# Designing a minibinder for the thioesterase YigI

A tyrosine on a β-strand stands out at this site on YigI, a medium/long-chain acyl-CoA thioesterase from Bacillaceae. Around its ring lie a glutamate and an alanine-rich stretch of helix.

Target sequence: MDEKIMINKTKKAVQAHNNASPDLFLYSLMDFEFIYDEKEETVTLVVPITDVMYNQLGYIHGGIMAYIADTAMGHLCAAFNNEPSVTLELKTQFIKTATSGTLTAKASFIKKGGHVQFVECTIHNDKAQLLNKITGTFYSQGKA

Starting minibinder: GEEDARKIPEYLAQLEELAKKVGVSVEYIMGEAMRIVEKNKDDLSSAKIQLKMAVMALEMRLQ

Here is the predicted structure of the unmutated complex.
């Protein structure tokens, strides 16, 4: 990534962190775009691939893929279960690697329970090839 | 739709009030909220949900 572009993104991420919330630092740095579908009750998280996401082999770090999925699934719970939930379990299958383009993570409910939400997420590249399949269990502390 | 158009001003008012209570930049929060509305002017349901998420994020910081 070009140094000038990287510095400018970092400055914007610092502004989001300091003027709103710490979790927005990474959202801003990685250019997260959230798309909410109220009718289908889905969250789509679109992430451009940049080299800050790479492991030593030049592939996107598996932990970054898990972070993207967990973020999409957590936003699904907050948006459509109307309260924040915490991750109890996250399981991902790493099916195919990616090095460039755009990631599209789509999260939906398997079952939206009162305190426990069972959630699934898929991540595709910009050629619609499946990269990851994720399931997760989320817990909301408030009453349903 | 019509519900979305009604809810958006309510969330904007809540964001301004919550930003003051939390002690974050009101100018930054309201600037970002207006960017969400403008970017999603053709999809008010998405704008509504994004503003709701921002409200919830500020509410969590008061706990």
């Amino acid at each position: 990534m070009d140094e000038k572009i990287m510095i400018n993104k970092t400055k914007k991420a610092v502004q989001a962190h300091n003027n709103a919330s710490p979790d927005l630092f990474l959202y801003s740095l990685m250019d997260f775009e959230f798309i909410y579908d109220e009718k289908e009750e889905t969250v789509t998280l679109v992430v451009p691939i940049t080299d800050v996401m790479y492991n030593q082999l030049g592939y996107i770090h598996g932990g970054i893929m898990a972070y993207i999925a967990d973020t999409a699934m957590g936003h699904l719970c907050a948006a459509f279960n109307n309260e924040p939930s915490v991750t109890l379990e996250l399981k991902t299958q790493f099916i195919k690697t990616a090095t460039s383009g755009t990631l599209t993570a789509k999260a939906s409910f398997i079952k939206k329970g009162g305190h426990v939400q069972f959630v699934e997420c898929t991540i595709h590249n910009d050629k619609a090839q499946l990269l990851n399949k994720i399931t997760g269990t989320f817990y909301s502390q408030g009453k349903a | 739709g019509e519900e979305d158009a009604r809810k958006i001003p309510e969330y904007l008012a809540q964001l301004e009030e919550l930003a003051k209570k939390v002690g974050v930049s009101v100018e930054y929060i309201m600037g970002e909220a207006m960017r969400i509305v403008e970017k999603n002017k053709d999809d008010l349901s998405s704008a509504k949900i994004q503003l709701k998420m921002a409200v919830m994020a500020l509410e969590m910081r008061l706990q």

The structures here are computed models, so read every effect on binding as a prediction.

The binder's third helix runs across that tyrosine, target Y36, and target residues H75 to P84, while its second helix meets target Q15 to A20. All mutations are in the binder. Each mutant is built from and compared with the running best, initially the starting design, and its mutations carry forward only where stated.

## G1->D, K21->E, E59->R

Binder G1 at the chain's tip, K21 in helix 1 and E59 in helix 3 have no lasting contact with the target. What does changing their charges do?

The mutant is predicted to be harmless but brings no gain. The new side chains also stay off the target, which probably explains this.

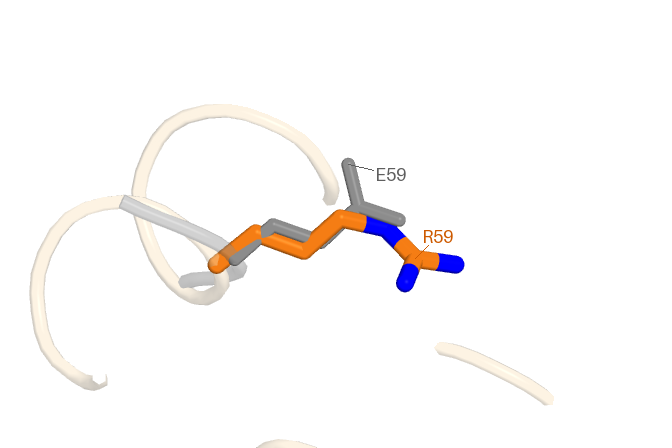
E59->R, with the old side chain gray and the new one orange; target residues, otherwise blue, are too distant to be drawn. Each close-up shows one of several predicted models, with close polar atoms joined by dashes; a bond that most other predictions lack is treated as absent in the text.

## K39->F, S45->H, K48->A

In helix 3, binder S45 hydrogen-bonds to target E38 and binder K48 forms a salt bridge with it, while K39 in helix 2 grazes target E33. How does replacing all three turn out?

Computed binding goes down sharply, and no reliable bound structure emerges. Alanine cannot form a salt bridge, so poorer pairing with E38 is a plausible cause.

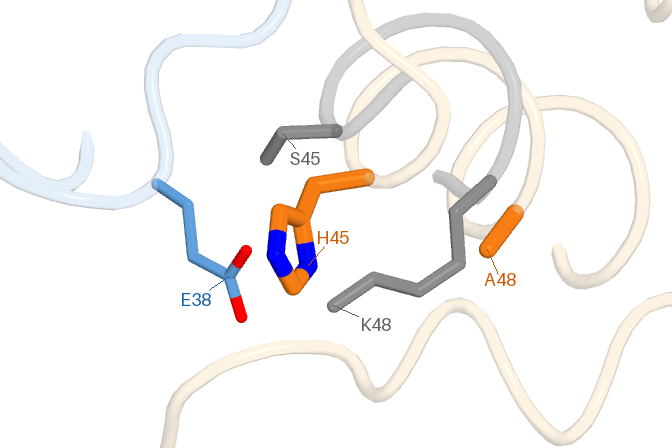
S45->H and K48->A beside target E38.

## S25->T, K52->S, R61->T

Binder loop residue S25 rests on target N19. In helix 3, K52 hydrogen-bonds to target N82 and the A79 backbone, and R61 to the target A20 backbone. What if all three carry small hydroxyl side chains?

The calculation strongly disfavors the mutant and cannot place it with confidence. Serine and threonine are probably too short to replace the two basic residues.

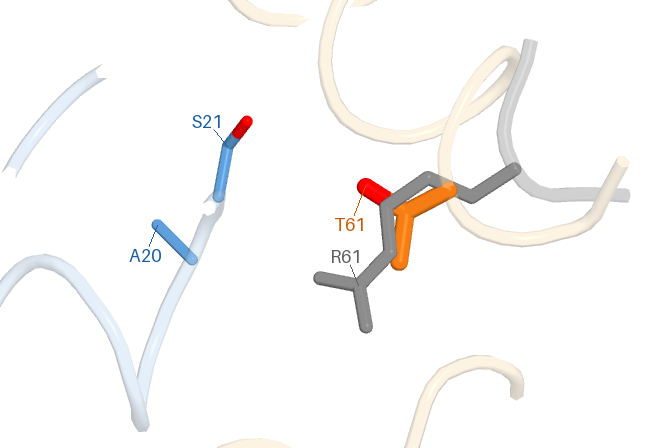
R61->T near target A20 and S21.

## R35->E, L44->P, S46->N

Binder R35 in helix 2 and L44 early in helix 3 make no steady contact, and S46 only brushes target Y36. What follows from mutating them?

This mutant is superior by the score and becomes the running best, with all three mutations kept. N46 lies against target I35 and hydrogen-bonds to the Y36 backbone, while binder Q50 gains a bond to the target F34 backbone. Better engagement of this strand may explain the gain, though no mutation is tested alone.

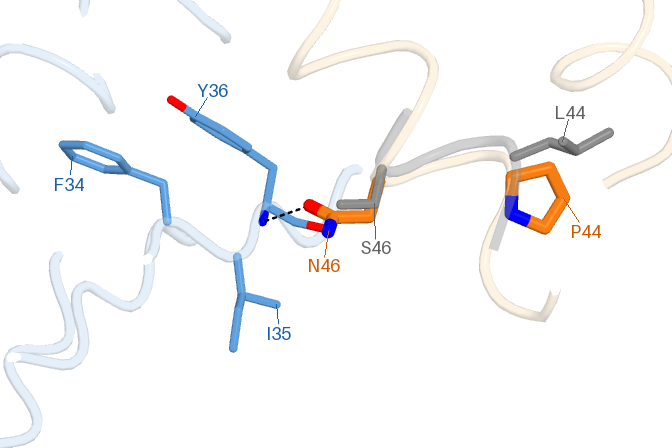
S46->N and L44->P with target F34, I35 and Y36.

## I49->V, M56->F

In helix 3, binder I49 sits against target Y36, E38 and F80, and binder M56 against target A78 and E83. What happens when the first shrinks and the second turns aromatic?

Computed binding goes down. V49 no longer reaches E38, F56 trades E83 for target P84, and binder K52 stops leaning on target A79. The helix may fit less closely.

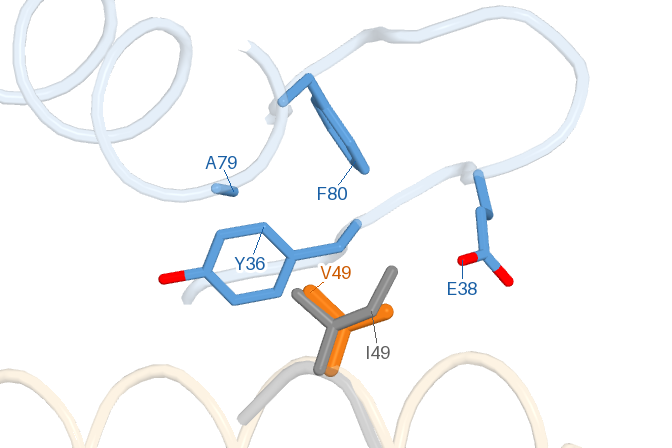
I49->V among target Y36, E38, A79 and F80.

## Y28->F, R61->F

Binder Y28 in helix 2 covers target Q15, A16, N19 and A20, and binder R61 bonds to the A20 backbone. How does phenylalanine fare at both positions?

The pair is predicted to be very harmful. F28 loses A20, while F61 lies on target A20, S21 and P22. Neither side chain can now hydrogen-bond, which may matter, but their shares of the loss are unknown.

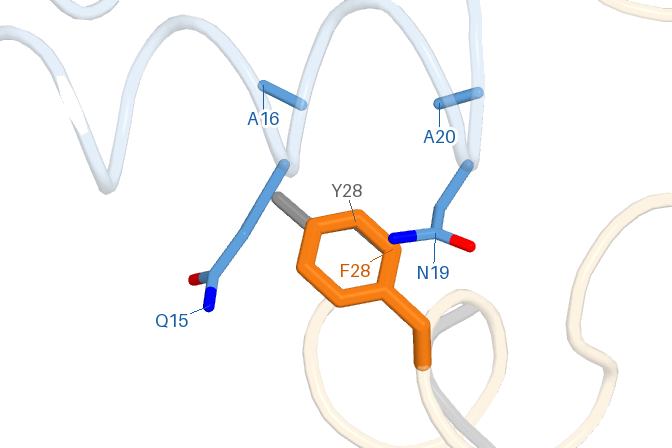
Y28->F against target Q15, A16, N19 and A20.

## S25->G, Y28->L, S45->R

Binder S25 and Y28 both touch target N19, with the ring extending to Q15, A16 and A20. Binder S45 bonds to target E38. What do these substitutions bring?

The mutant is far inferior by the score, with no dependable pose. Leucine probably covers less surface than the ring, and glycine may loosen the loop.

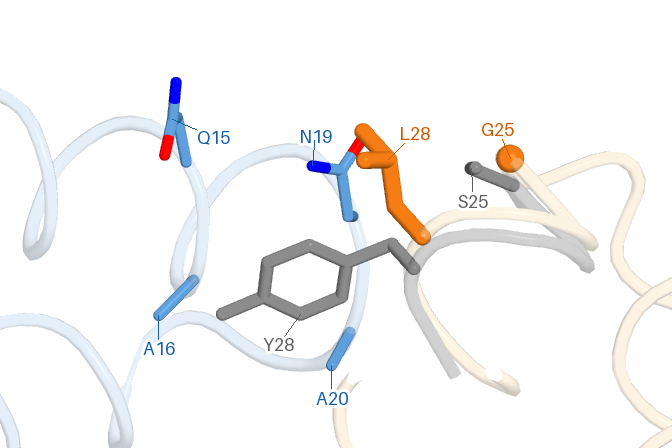
Y28->L and S25->G with target Q15, A16, N19 and A20.

## K52->D, M56->S, L58->V

Along helix 3, binder K52 engages target A79 and N82, M56 meets target A78 and E83, and L58 skims target A20. What comes of shortening all three?

Computed binding drops steeply, leaving the binder's position uncertain. Aspartate cannot donate lysine's hydrogen bonds and serine offers little packing, so both may contribute.

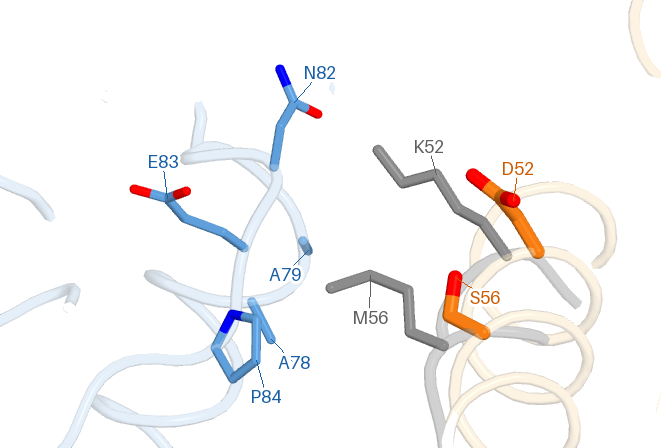
M56->S and K52->D near target A78, A79, N82, E83 and P84.

## K48->R, K52->M, R61->V

Binder K48 pairs with target E38, K52 bonds to target A79 and N82, and R61 to target A20. What if only position 48 stays basic?

The calculation disfavors this mutant. R48 keeps the salt bridge, but M52 merely rests on A79, V61 leaves the target, and binder S45 loses its bond to E38. The missing hydrogen bonds are the likely cost.

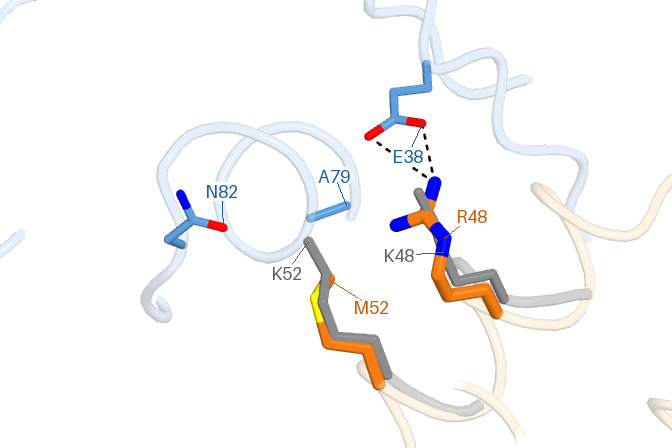
K52->M and K48->R with target E38, A79 and N82.

## V24->I, M56->R

Binder loop residue V24 touches target N19, and M56 lies on target A78 and E83. How do larger side chains do here?

Together they are predicted to be harmful. I24 still touches N19, and R56 bonds to the A78 backbone and contacts target N82. However, binder K52 loses its hold on target A79, and S45 its bond to target E38, suggesting that the new contacts displace useful ones.

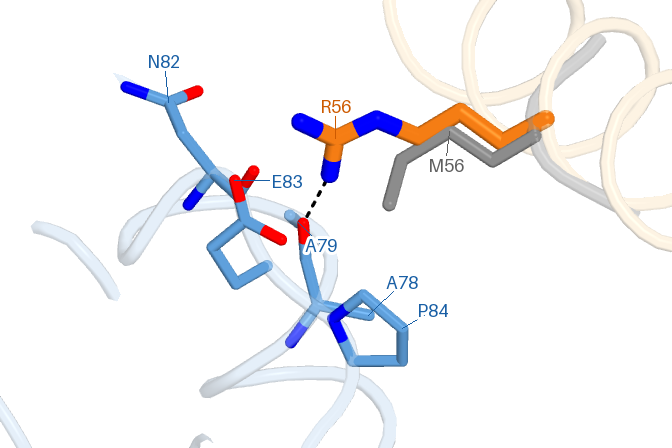
M56->R beside target A78, A79, N82, E83 and P84.

## Y28->I, M53->N

Binder M53 in helix 3 nestles among target Y36, H75, A78 and A79, while Y28 spans the patch around target A16. What is the effect of replacing both?

Computed binding goes far down, and no trustworthy complex is found. Short, polar asparagine probably suits this largely nonpolar pocket poorly, though losing the ring at 28 could also be responsible.

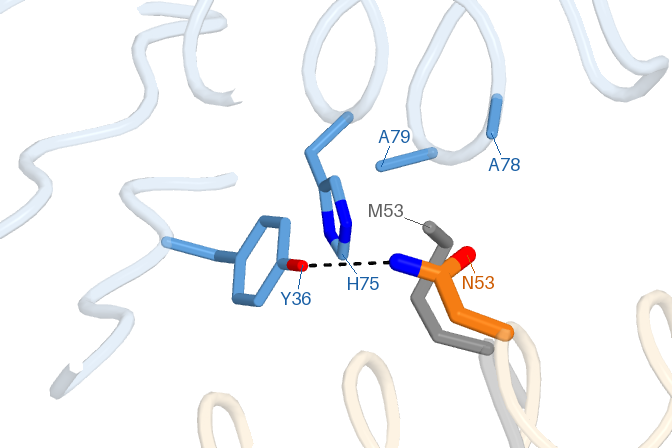
M53->N among target Y36, H75, A78 and A79.

## K52->R, M60->F

Binder K52 contacts target A79 and N82, and M60, late in helix 3, rests on target P84. What if each keeps its character but grows?

Computed binding is essentially unchanged. F60 stays on P84, and R52 retains only the bond to the A79 backbone, hinting that this bond matters more than lysine's other contacts.

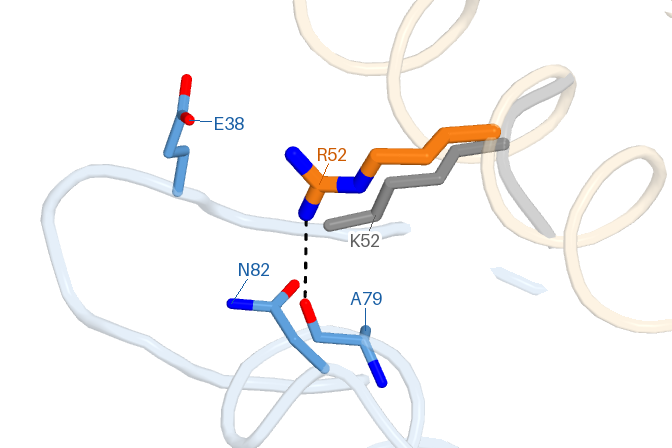
K52->R with target E38, A79 and N82.

## S25->R, I49->L, L58->K

Binder S25 meets target N19, I49 fits against target Y36, E38 and F80, and L58 just reaches target A20. How does this combination compare?

It is inferior by the score. L49 keeps the same partners and K58 bonds to the A20 backbone, but R25 nearly leaves N19 and binder K52 stops packing against target A79. These mixed changes do not clearly explain the decline.

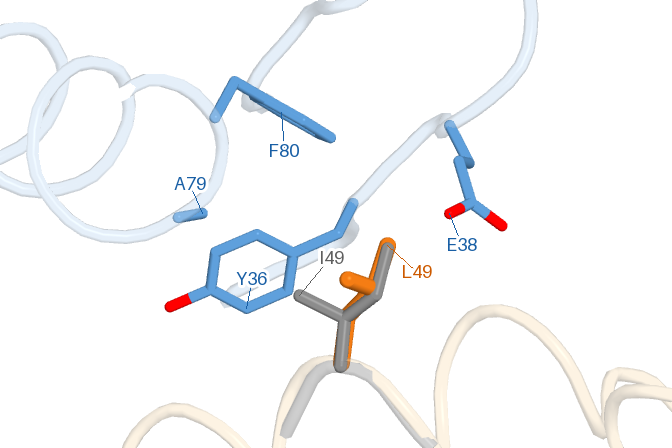
I49->L among target Y36, E38, A79 and F80.

## V24->T, S45->N

Binder V24 lies against target N19, and S45 bonds to target E38. What does more hydrogen-bonding capacity achieve?

The calculation has no real preference. T24 and binder R61 bond to the N19 backbone, and N45 to both the backbone and side chain of E38. The added bonds may only repay the cost of shedding water.

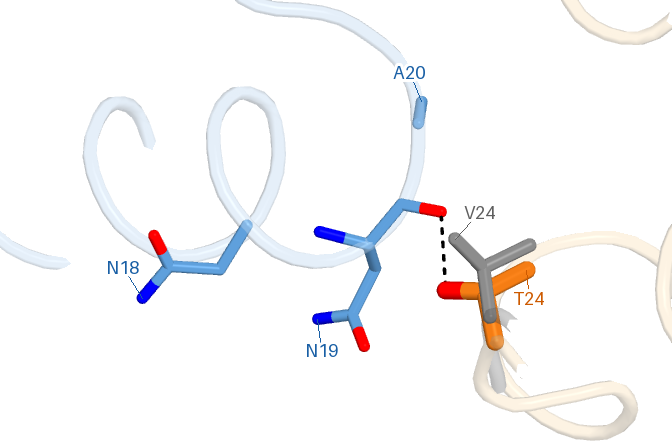
V24->T near target N18, N19 and A20.

## V22->L, Q50->S

Binder V22 in helix 1 has no steady target contact, whereas Q50 in helix 3 bonds to the target F34 backbone and leans on Y36. What results from enlarging one and trimming the other?

Computed binding goes up, and both mutations join the running best. S50 hardly touches Y36, and binder R61 loses its bond to target A20. In helix 2, however, Y28 gains a bond to the target A16 backbone and E32 one to target S21, despite nearing the like charge of target D23. The binder may settle differently, through either mutation or both.

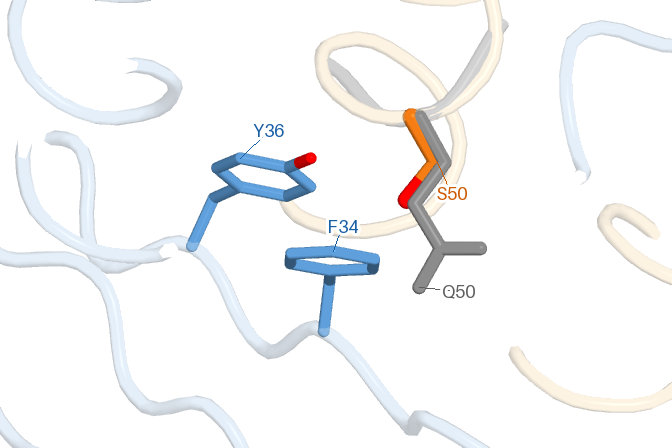
Q50->S beside target F34 and Y36.

## S25->H, M53->K

Binder S25 now only grazes target N19, while M53 occupies the pocket of target Y36, H75, A78 and A79. What do histidine and lysine do?

They are predicted to be highly harmful, and the model finds no convincing placement. Burying lysine's charge is the likelier problem, although it is not isolated.

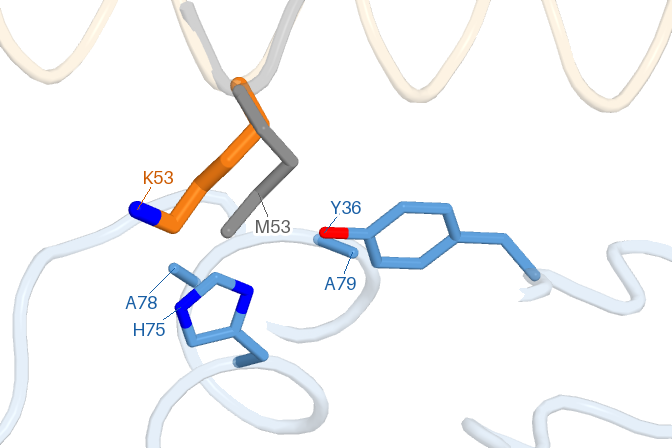
M53->K among target Y36, H75, A78 and A79.

## K39->Q, S45->M, M53->S

Binder K39 brushes target E33, S45 bonds to target E38, and M53 fills the pocket by target Y36. How does this mutant fare?

It is strongly disfavored by the calculation, with no reliable pose to inspect. Serine probably leaves the pocket underfilled, and methionine at 45 cannot replace a hydroxyl's bond.

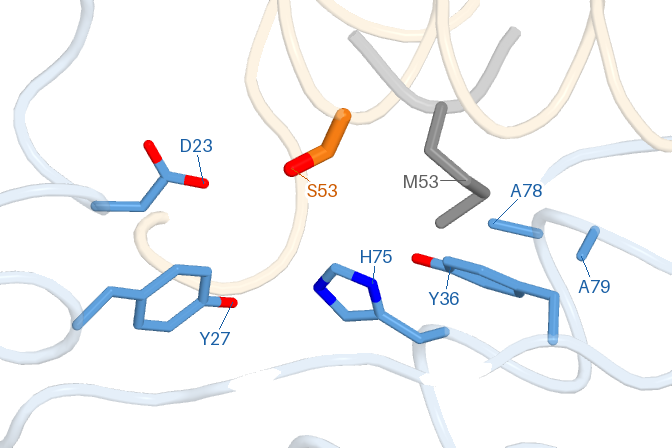
M53->S with target D23, Y27, Y36, H75, A78 and A79.

## N46->S, A57->F

In helix 3, binder N46 contacts target I35 and the Y36 backbone, and A57 sits on target P22. What if the first gets smaller and the second much larger?

Computed binding falls a long way. S46 keeps the backbone bond but loses I35, F57 reaches target L24 and H75, and binder Y28 and E32 lose their hydrogen bonds. Since the starting design accommodates serine at 46, the ring may be wedging the binder out of position.

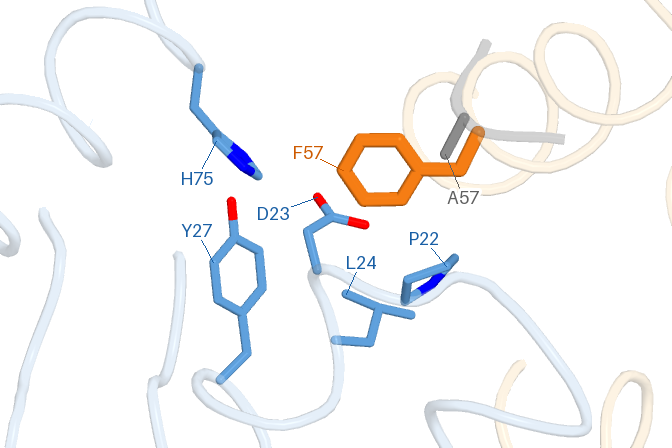
A57->F near target P22, D23, L24, Y27 and H75.

## What the predictions favor

The best design overall carries V22->L, R35->E, L44->P, S46->N and Q50->S. It is far superior to the start by the score, and its interface is modeled with confidence.

Final sequence: GEEDARKIPEYLAQLEELAKKLGVSVEYIMGEAMEIVEKNKDDPSNAKISLKMAVMALEMRLQ

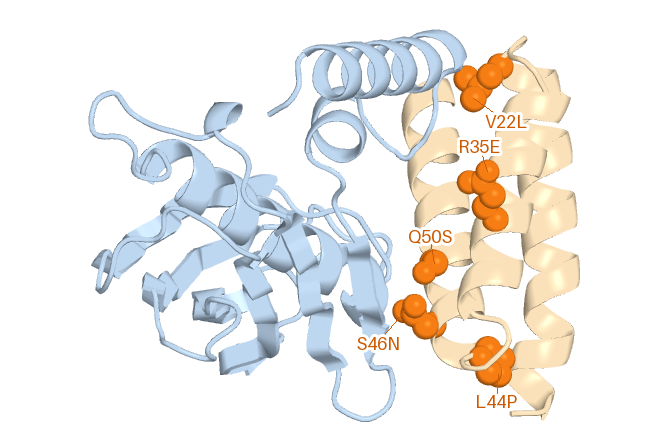
The final complex, with the target pale blue, the binder pale orange and side chains that differ from the start as orange spheres.

Because the mutations come in groups, preferences at single positions are inferences. The predictions favor a nonpolar face on binder helix 3: methionine at 53 in the pocket beside target Y36, isoleucine at 49 against target F80, methionine at 56 on target A78, and a small alanine at 57 over target P22.

Around this core they favor polar partners: serine or asparagine at 45 and a basic residue at 48 for target E38, asparagine at 46 along the target strand, and lysine or arginine at 52 for the target A79 backbone. On helix 2, they favor tyrosine at 28 across target Q15 to N19.

The calculation argues against polar or charged residues at 53, bulk at 57, replacing the tyrosine at 28, and removing the hydrogen-bond donors that face target E38 and A79.